# Fitting a minibinder to a DUF403 domain-containing protein

The target, a DUF403 domain-containing protein, presents a mostly helical site where aromatic side chains lie among arginines, carboxylates and amides. A binder has to cover the nonpolar surfaces without leaving the neighboring polar groups deprived of both water and partners. Nothing here is measured in the laboratory: all structures and outcomes are computed.

Target sequence: MILLNSNAEHIFWLGRYITRTQYLCQCFPFQQDELALEYAKAFCLPAFDASSLNELVLNVNQSASFEQQFMFMKNNIHELRGILSAKGYAELGQLIKLASENPGYICDVVSDCCEIFEAEANDVYLFFKLGQLLEQLDRQLRLKQELIETLNDLNIVIQQLKDIGWYELDDVWIDLKHQPSDQNYYVFSQCIQNMFEVKL

Starting minibinder, 88 residues: MSSSSSSSSSERIKEVFAKIFGMGPFGVPQRPPSKEQMREILSEMSDEELDELIKLFKEKIKEADSEKFRMILKKKLEYAEKIKEEKK

Predicted starting complex, target first:
């Protein structure tokens, strides 16, 4: 199946939002002030210890909160009607309803959403995976964590995207893989965004 | 220590610069702005703020290690200069 560029973009960004939220779920509640400060600095959040960061991510008025990140996910999912399988979309809708009614379920729902995308058509899966892995790389660069496994997984996804006709990323991917710097990351990210835009 | 107005203006310019690259100040993954959204952002800036943003682009172009990143910066600089001229 050949995705329209706008649908690929929504799937990609959904992969990014889900992955950022999964990481927050893994860290929350923050119990060590030093680790909380490191997280807050890496993601440019106005928090200075574990208590203030925990309050921030629970505050619905904060864009980095669980509920606001969940809202970004919902907005992208709404654009995928007719793109996902009928079963996948219906299951996703039920999961979204569960978390909307009970925010305490957000972390479980986010995990279950990933499984739904693993069962979708190959091009849907690949763009979802691209979003997940790029967000993981972004986090690892910000937190100065190990990159090797993520770069290997990205290489597989990018090759598979090329095999199905999405080959615009090859040159910038080679640069990023060989030198995973902030500048090469932004070049790659910009190339992905350009790939989604309709040229007139 | 008290860097309210001056630091606030400089921080706004750095935040706008980050936003143009989809790096927003709130740790939520941010889409880079579309051309129309970028025009809106730049059009709301004062002439003085826009001059400071253009200066920041020029500084980052000189500091860039990646030629492809430098080219992206140059294209965004050209667009910012175009919007500044259109506001006259």
């Amino acid at each position: 199946m050949i995705l329209l560029n706008s649908n690929a973009e929504h799937i990609f960004w959904l992969g990014r939002y889900i992955t950022r939220t999964q990481y927050l779920c893994q860290c929350f509640p923050f119990q060590q002030d030093e680790l909380a400060l490191e997280y807050a600095k890496a993601f440019c959040l106005p928090a200075f210890d574990a208590s203030s960061l925990n309050e921030l991510v629970l505050n619905v008025n904060q864009s980095a909160s669980f509920e606001q990140q969940f809202m970004f996910m919902k907005n992208n999912i709404h654009e995928l009607r007719g793109i996902l399988s009928a079963k996948g979309y219906a299951e996703l809708g039920q999961l979204i309803k569960l978390a909307s009614e009970n925010p305490g379920y957000i972390c479980d729902v986010v995990s279950d959403c990933c499984e739904i995308f693993e069962a979708e058509a190959n091009d849907v899966y690949l763009f979802f995976k691209l979003g997940q892995l790029l967000e993981q790389l972004d986090r690892q660069l910000r937190l100065k964590q190990e990159l090797i496994e993520t770069l290997n997984d990205l290489n597989i996804v990018i090759q598979q995207l090329k095999d199905i006709g999405w080959y615009e990323l090859d040159d910038v991917w080679i640069d990023l893989k060989h030198q995973p710097s902030d500048q090469n990351y932004y070049v790659f990210s910009q190339c992905i965004q350009n790939m989604f835009e309709v040229k007139l | 220590m008290s860097s309210s107005s001056s630091s606030s203006s400089s921080e706004r310019i750095k935040e706008v610069f980050a936003k143009i690259f989809g790096m927003g100040p709130f740790g939520v993954p941010q889409r880079p702005p579309s051309k129309e959204q970028m025009r809106e952002i730049l059009s709301e800036m004062s002439d003085e703020e826009l001059d400071e943003l253009i200066k920041l682009f020029k500084e980052k172009i000189k500091e860039a290690d990646s030629e492809k990143f430098r080219m992206i910066l140059k294209k965004k600089l050209e667009y910012a200069e175009k919007i500044k001229e259109e506001k006259k």

In the starting model, a binder loop lays Pro29, Arg31 and Pro32 against target Trp13. The binder's fourth helix meets another patch, where its Phe69 rests on target Gln183, Tyr186 and Val187 and its Lys68 pairs with target Asp175. Each step alters the best design so far, called the reference, and is judged against it.

## Step 1: F26Y/F69K

Owing to F26Y/F69K, the complex is predicted to weaken sharply. In the reference, binder Phe26 only grazes the region around target Phe43, while Phe69 is well seated. The variant cannot be placed reliably, so its contacts are unknown. Putting a charge on the largely nonpolar seat of Phe69 is a plausible cause, though neither substitution is isolated. The starting design remains the reference.

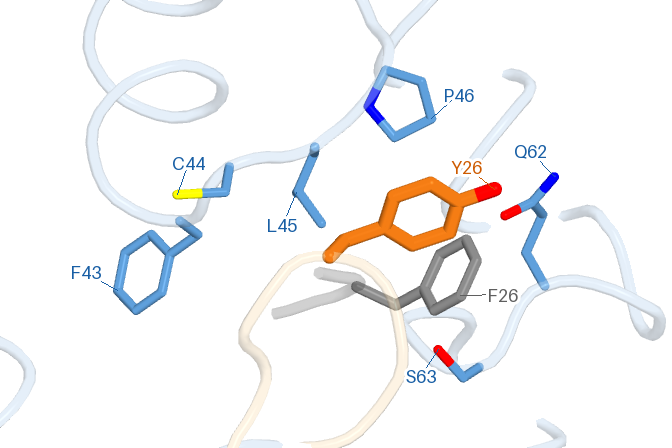
F26Y near target Phe43, Cys44 and Leu45, with the old side chain in gray, the new one in orange and target residues in blue. Here and below, any dashes link polar atoms that lie close in one sampled model; the text counts only contacts that most of the models share.

## Step 2: G24Y

Variant G24Y is predicted to be affinity-enhancing. Gly24 in the binder loop has no lasting contact, whereas tyrosine lies against target Asp138, Arg142, Asp182 and Tyr185 and hydrogen-bonds to the Arg142 backbone. The pose shifts, and the backbone of binder Gly27 trades target Arg20 for Arg142. The ring probably helps by covering previously unused surface. G24Y is carried forward.

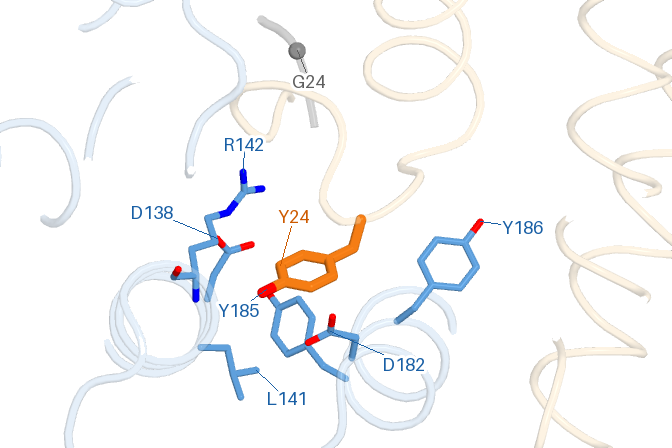
G24Y among target Asp138, Arg142, Asp182 and Tyr185, with the old binder laid onto the new pose.

## Step 3: F21A

Computed for F21A: weaker binding to the target. Phe21, in the binder's first helix, makes a backbone hydrogen bond to target Tyr186; alanine loses it and merely brushes target Gln190. Since alanine has the same backbone groups, the effect is presumably indirect, perhaps through how the helix sits. Phe21 stays.

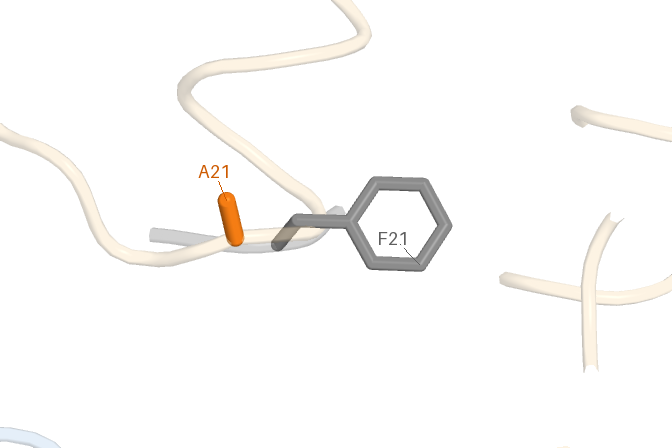
F21A, with no target residue near enough to be drawn.

## Step 4: V28P/P29A/R31Q

V28P/P29A/R31Q is worth a look, because it improves predicted binding. In the binder loop, Pro28 keeps contact with target Phe43 and exchanges Arg20 for Leu45. Binder Ala29 touches less than proline did but retains target Trp13 and a backbone bond to Arg20. Binder Gln31 gives up arginine's salt bridge to target Glu9, lies against Trp13 and Tyr17, and hydrogen-bonds to Asn76.

Proline may stiffen the loop, and a neutral amide may suit this aromatic, polar patch, but the credit cannot be divided. All three substitutions enter the reference.

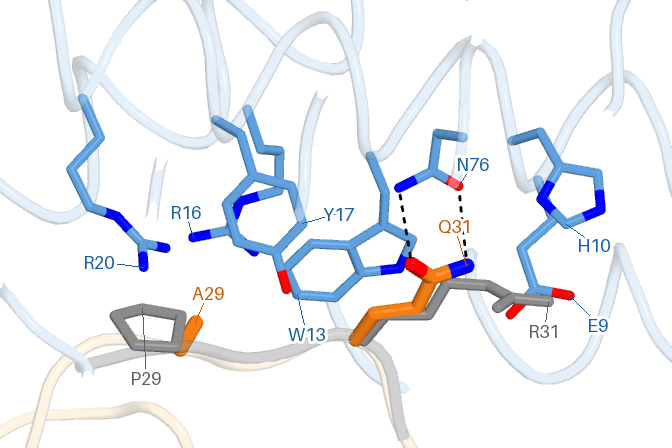
P29A/R31Q beside target Glu9, Trp13, Tyr17, Arg20 and Asn76.

## Step 5: F21A/M23G/Y24M

F21A/M23G/Y24M has little predicted consequence for complex formation. Binder Gly23 abandons methionine's contacts with target Asp182, Tyr185 and Tyr186. However, binder Met24 reaches Asp182 and Tyr185 while keeping tyrosine's contact with target Arg142, and binder Pro25 settles on Tyr186. Neighbors appear to cover the vacated surface. The reference is unchanged.

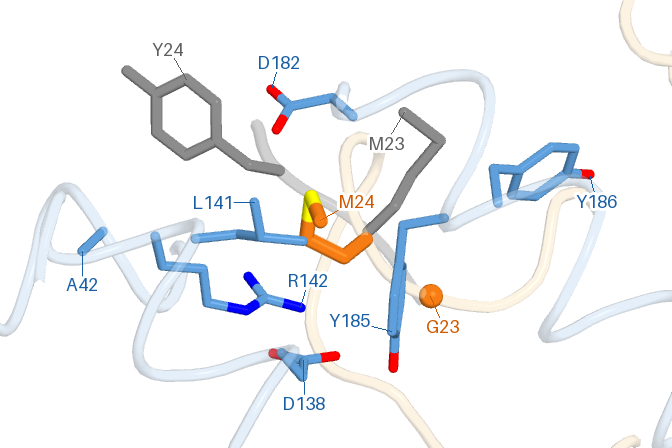
M23G/Y24M with target Asp138, Arg142, Asp182, Tyr185 and Tyr186.

## Step 6: M23V

With M23V on the binder, predicted affinity falls below that of the reference. Methionine spans target Asp182, Tyr185 and Tyr186, but the short, branched valine only skims Tyr186. Lost reach is a likely explanation, with less compensation from neighbors than in step 5. Met23 is retained.

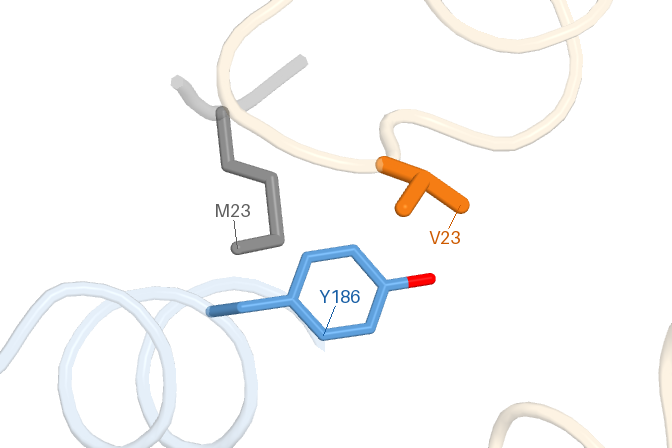
M23V beside target Tyr186, with the old binder laid onto the new pose.

## Step 7: M23S/Y24S/Q31M

Owing to M23S/Y24S/Q31M, the modelled complex weakens greatly. Of methionine's partners, binder Ser23 keeps only target Tyr186. Binder Ser24 offers backbone hydrogen bonds in place of tyrosine's packing against target Ala42 and Arg142. Binder Met31 still touches target Trp13 but lacks the amide that bonded to Asn76. Reduced packing and the missing polar contact may both contribute, and the variant is dropped.

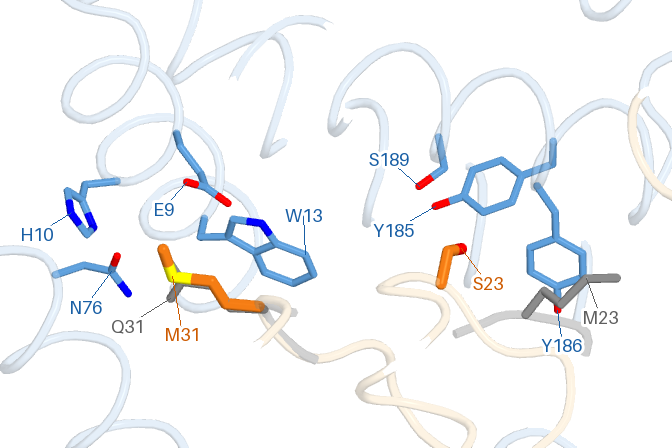
M23S/Q31M with target Glu9, Trp13, Asn76, Tyr185 and Tyr186.

## Step 8: Y24F/F26L/K68E

Variant Y24F/F26L/K68E is predicted to be strongly affinity-lowering. Binder Phe24 still leans on target Arg142, and binder Leu26 preserves the backbone bond to it. The starker change is in the fourth helix, where Glu68 replaces a salt bridge to target Asp175 with a confrontation of negative charges. Repulsion is a reasonable suspect, although the loop substitutions may share the blame. None is kept.

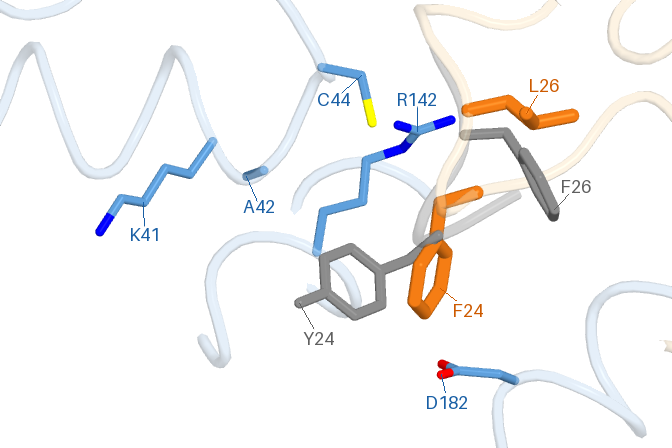
Y24F/F26L near target Ala42, Cys44, Arg142 and Asp182.

## Step 9: P25F

Computed for P25F: essentially unaltered binding. Binder Pro25 hardly reaches target Cys44, while phenylalanine at this loop position rests on target Asp182. Meanwhile, binder Met23 loses Asp182 and Tyr185, so gains and losses may cancel. The reference keeps proline.

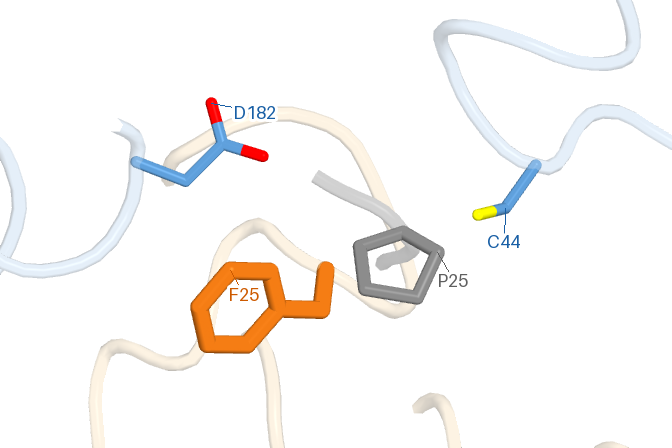
P25F with target Cys44 and Asp182.

## Step 10: E63R/F69H

E63R/F69H deserves a look, because it severely impairs predicted binding. In the binder's third helix, Arg63 loses the backbone bond that glutamate made to target Gln183. Binder His69 keeps phenylalanine's partners, target Gln183, Tyr186 and Val187, and even adds a hydrogen bond to Gln183. These contacts hardly explain so large a loss. Together with step 1, the result suggests that position 69 prefers a nonpolar ring, though it is never changed alone. The reference stands.

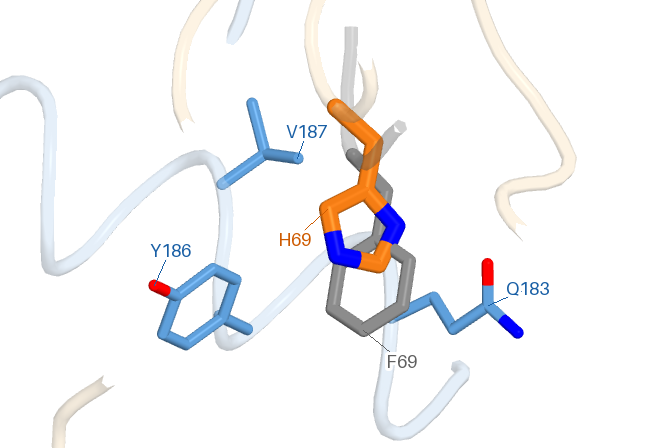
F69H against target Gln183, Tyr186 and Val187.

## Step 11: G22Y/M23F/A29Y

For G22Y/M23F/A29Y, the predicted consequence for complex formation is a large loss. Binder Tyr22, like the glycine before it, makes only glancing contact, and Phe23 loses methionine's hold on the target. Binder Tyr29 leaves target Trp13 for Arg20, Phe43, Asp138 and Arg142, while binder Tyr24 comes off Ala42 and Arg142. The added bulk seems to rearrange the loop at the expense of existing contacts. All three are discarded.

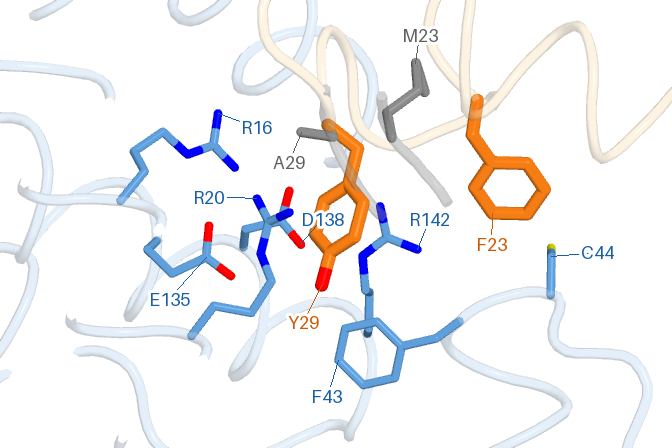
M23F/A29Y with target Arg20, Phe43, Asp138 and Arg142.

## Step 12: A29W

With A29W on the binder, computed affinity drops far below that of the reference. Tryptophan keeps the backbone bond to target Arg20 and presses against Arg20 and Phe43, but forfeits alanine's contact with Trp13. This single substitution supports the inference that a large ring at position 29 disturbs the seating of the loop. Ala29 stays.

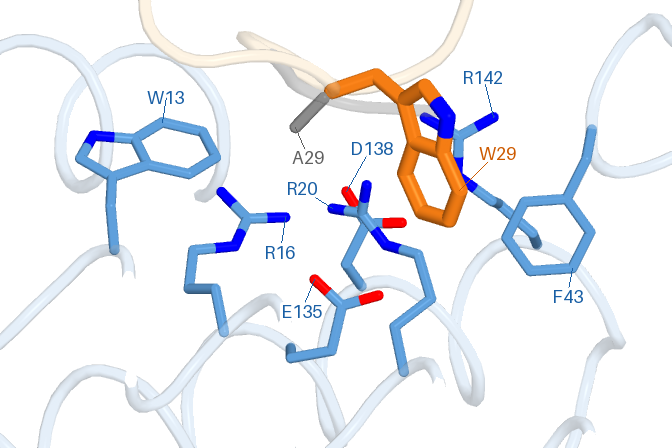
A29W among target Trp13, Arg16, Arg20 and Phe43.

## Step 13: K19M/M38R

Owing to K19M/M38R, the complex is predicted to strengthen. Position 19, in the binder's first helix, has no persistent target contact before or after. In the second helix, Arg38 forms a salt bridge to target Glu197 where methionine had no partner, and binder Lys35 also comes against Glu197. The new charge pair is the likelier cause, although an indirect effect of Met19 is possible. Both substitutions are carried forward.

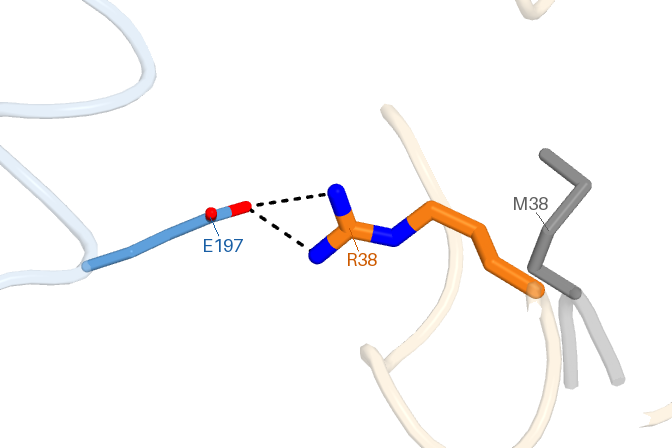
M38R beside target Glu197.

## Step 14: A29E/K68G

Variant A29E/K68G is computed to be strongly affinity-lowering. Binder Glu29 gains a salt bridge to target Arg16 and hydrogen bonds to Tyr185 and Ser189, but leaves Trp13 and approaches the negative Asp138. Binder Gly68 loses lysine's salt bridge to target Asp175 and most of its packing, and glycine also tends to destabilize helices. Either substitution could outweigh the new polar contacts, and neither is kept.

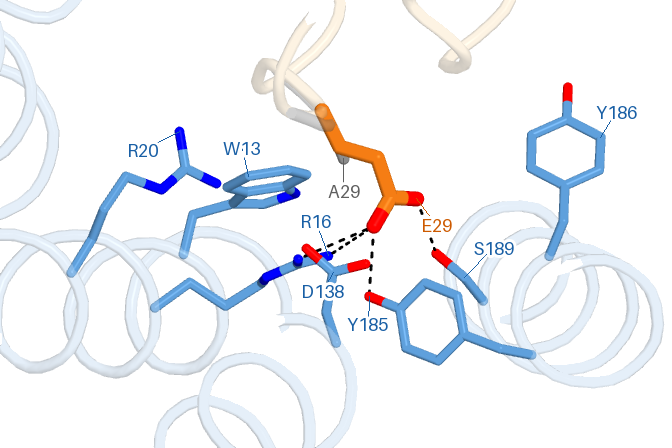
A29E among target Trp13, Arg16, Asp138, Tyr185 and Ser189.

## Step 15: A64F/D65S

Computed for A64F/D65S: much weaker binding. In the loop before the binder's fourth helix, Phe64 lies on target Gln183 and Val187, where alanine made little contact. Binder Ser65, however, loses aspartate's packing and backbone bond with Gln183. The pose shifts, and binder Tyr24 stops packing against target Arg142, so a local gain may have spoiled the wider fit. The reference is retained.

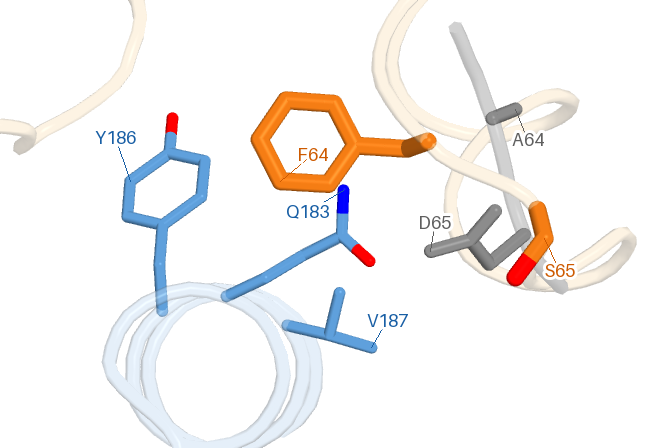
A64F/D65S near target Gln183, Tyr186 and Val187, with the old binder laid onto the new pose.

## Step 16: F21W/Y24Q/F26Y

F21W/Y24Q/F26Y merits a look, because it impairs modelled binding. Binder Trp21 gains backbone bonds to target Tyr186 and Gln190, and binder Tyr26 keeps the one to target Arg142. Binder Gln24 scarcely meets Arg142, against which tyrosine packed. Losing that cover may explain the decline, but it is not tested separately. The variant is set aside.

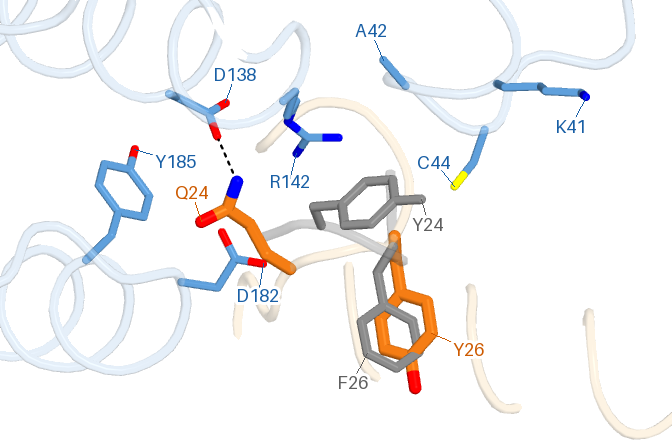
Y24Q/F26Y near target Ala42, Cys44, Arg142 and Asp182.

## Step 17: F26T/P28S/E63D

For F26T/P28S/E63D, the expected consequence for complex formation is a loss. Binder Thr26 and Asp63 preserve the backbone bonds to target Arg142 and Gln183, respectively. Binder Ser28 touches target Arg20 instead of Phe43, proline's partner. A more flexible, less hydrophobic loop is one possible reason. The reference does not change.

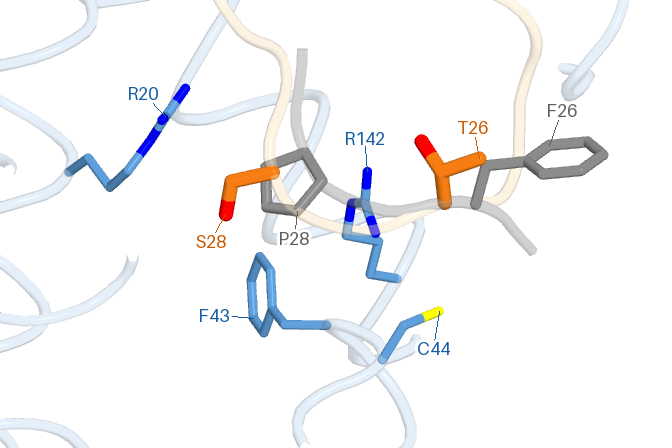
F26T/P28S with target Arg20, Phe43, Cys44 and Arg142.

## Step 18: F26L/R38K

With F26L/R38K on the binder, predicted affinity decreases relative to the reference. Binder Leu26 retains the backbone bond to target Arg142, and binder Lys38 the salt bridge to target Glu197, so the direct contacts do not explain the result. Elsewhere, binder Met23 slips off target Tyr185 and binder Leu73 off target Tyr186. Neither substitution is adopted.

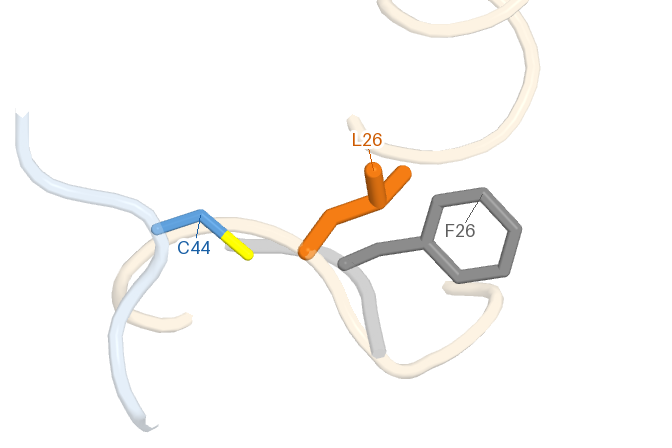
F26L beside target Cys44.

## What the target wants from a binder

The best design is the reference from step 13, carrying K19M/G24Y/V28P/P29A/R31Q/M38R. It is predicted to bind far better than the starting design, and its interface is modelled with confidence.

Final sequence: MSSSSSSSSSERIKEVFAMIFGMYPFGPAQQPPSKEQRREILSEMSDEELDELIKLFKEKIKEADSEKFRMILKKKLEYAEKIKEEKK

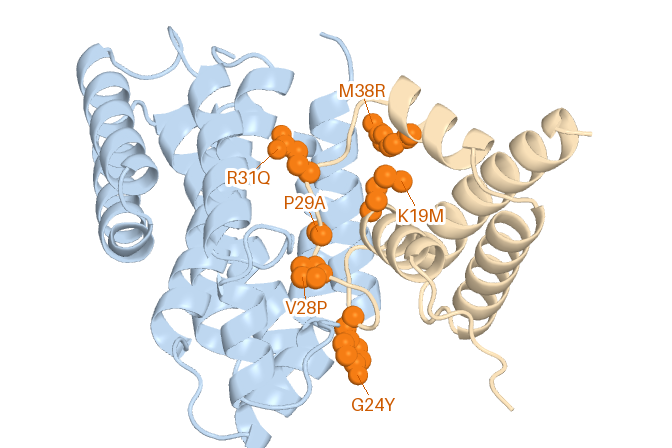
The final complex, with the target in pale blue, the binder in pale orange and side chains that differ from the start as orange spheres.

In the binder's main contact loop, the predictions favor side chains with enough reach to cover target Arg142, Tyr185 and Tyr186. Met23 and Tyr24 do this, although neighbors can sometimes share the job, and Tyr24 is the only gain traced to a single substitution. Further along, they favor the combination of a rigid Pro28 on target Phe43, a small Ala29 on target Trp13, and a Gln31 amide reaching target Asn76. Binder Phe21 and Phe26 seem worth keeping despite their sparse side-chain contacts.

On the binder's helices, the predictions favor a nonpolar ring at position 69 against target Tyr186 and Val187, and positive charges at 68 and 38 facing target Asp175 and Glu197. Backbone bonds from binder positions 63 and 65 to target Gln183 complete this face. These preferences are inferred from combined substitutions and are correspondingly less certain.

The predictions disfavor bulky rings at binder position 29, acidic side chains beside target Asp138 or Asp175, and shortening positions 23 and 24 without replacing their packing. They give little reward for a new contact that displaces those already holding the loop and helices in place.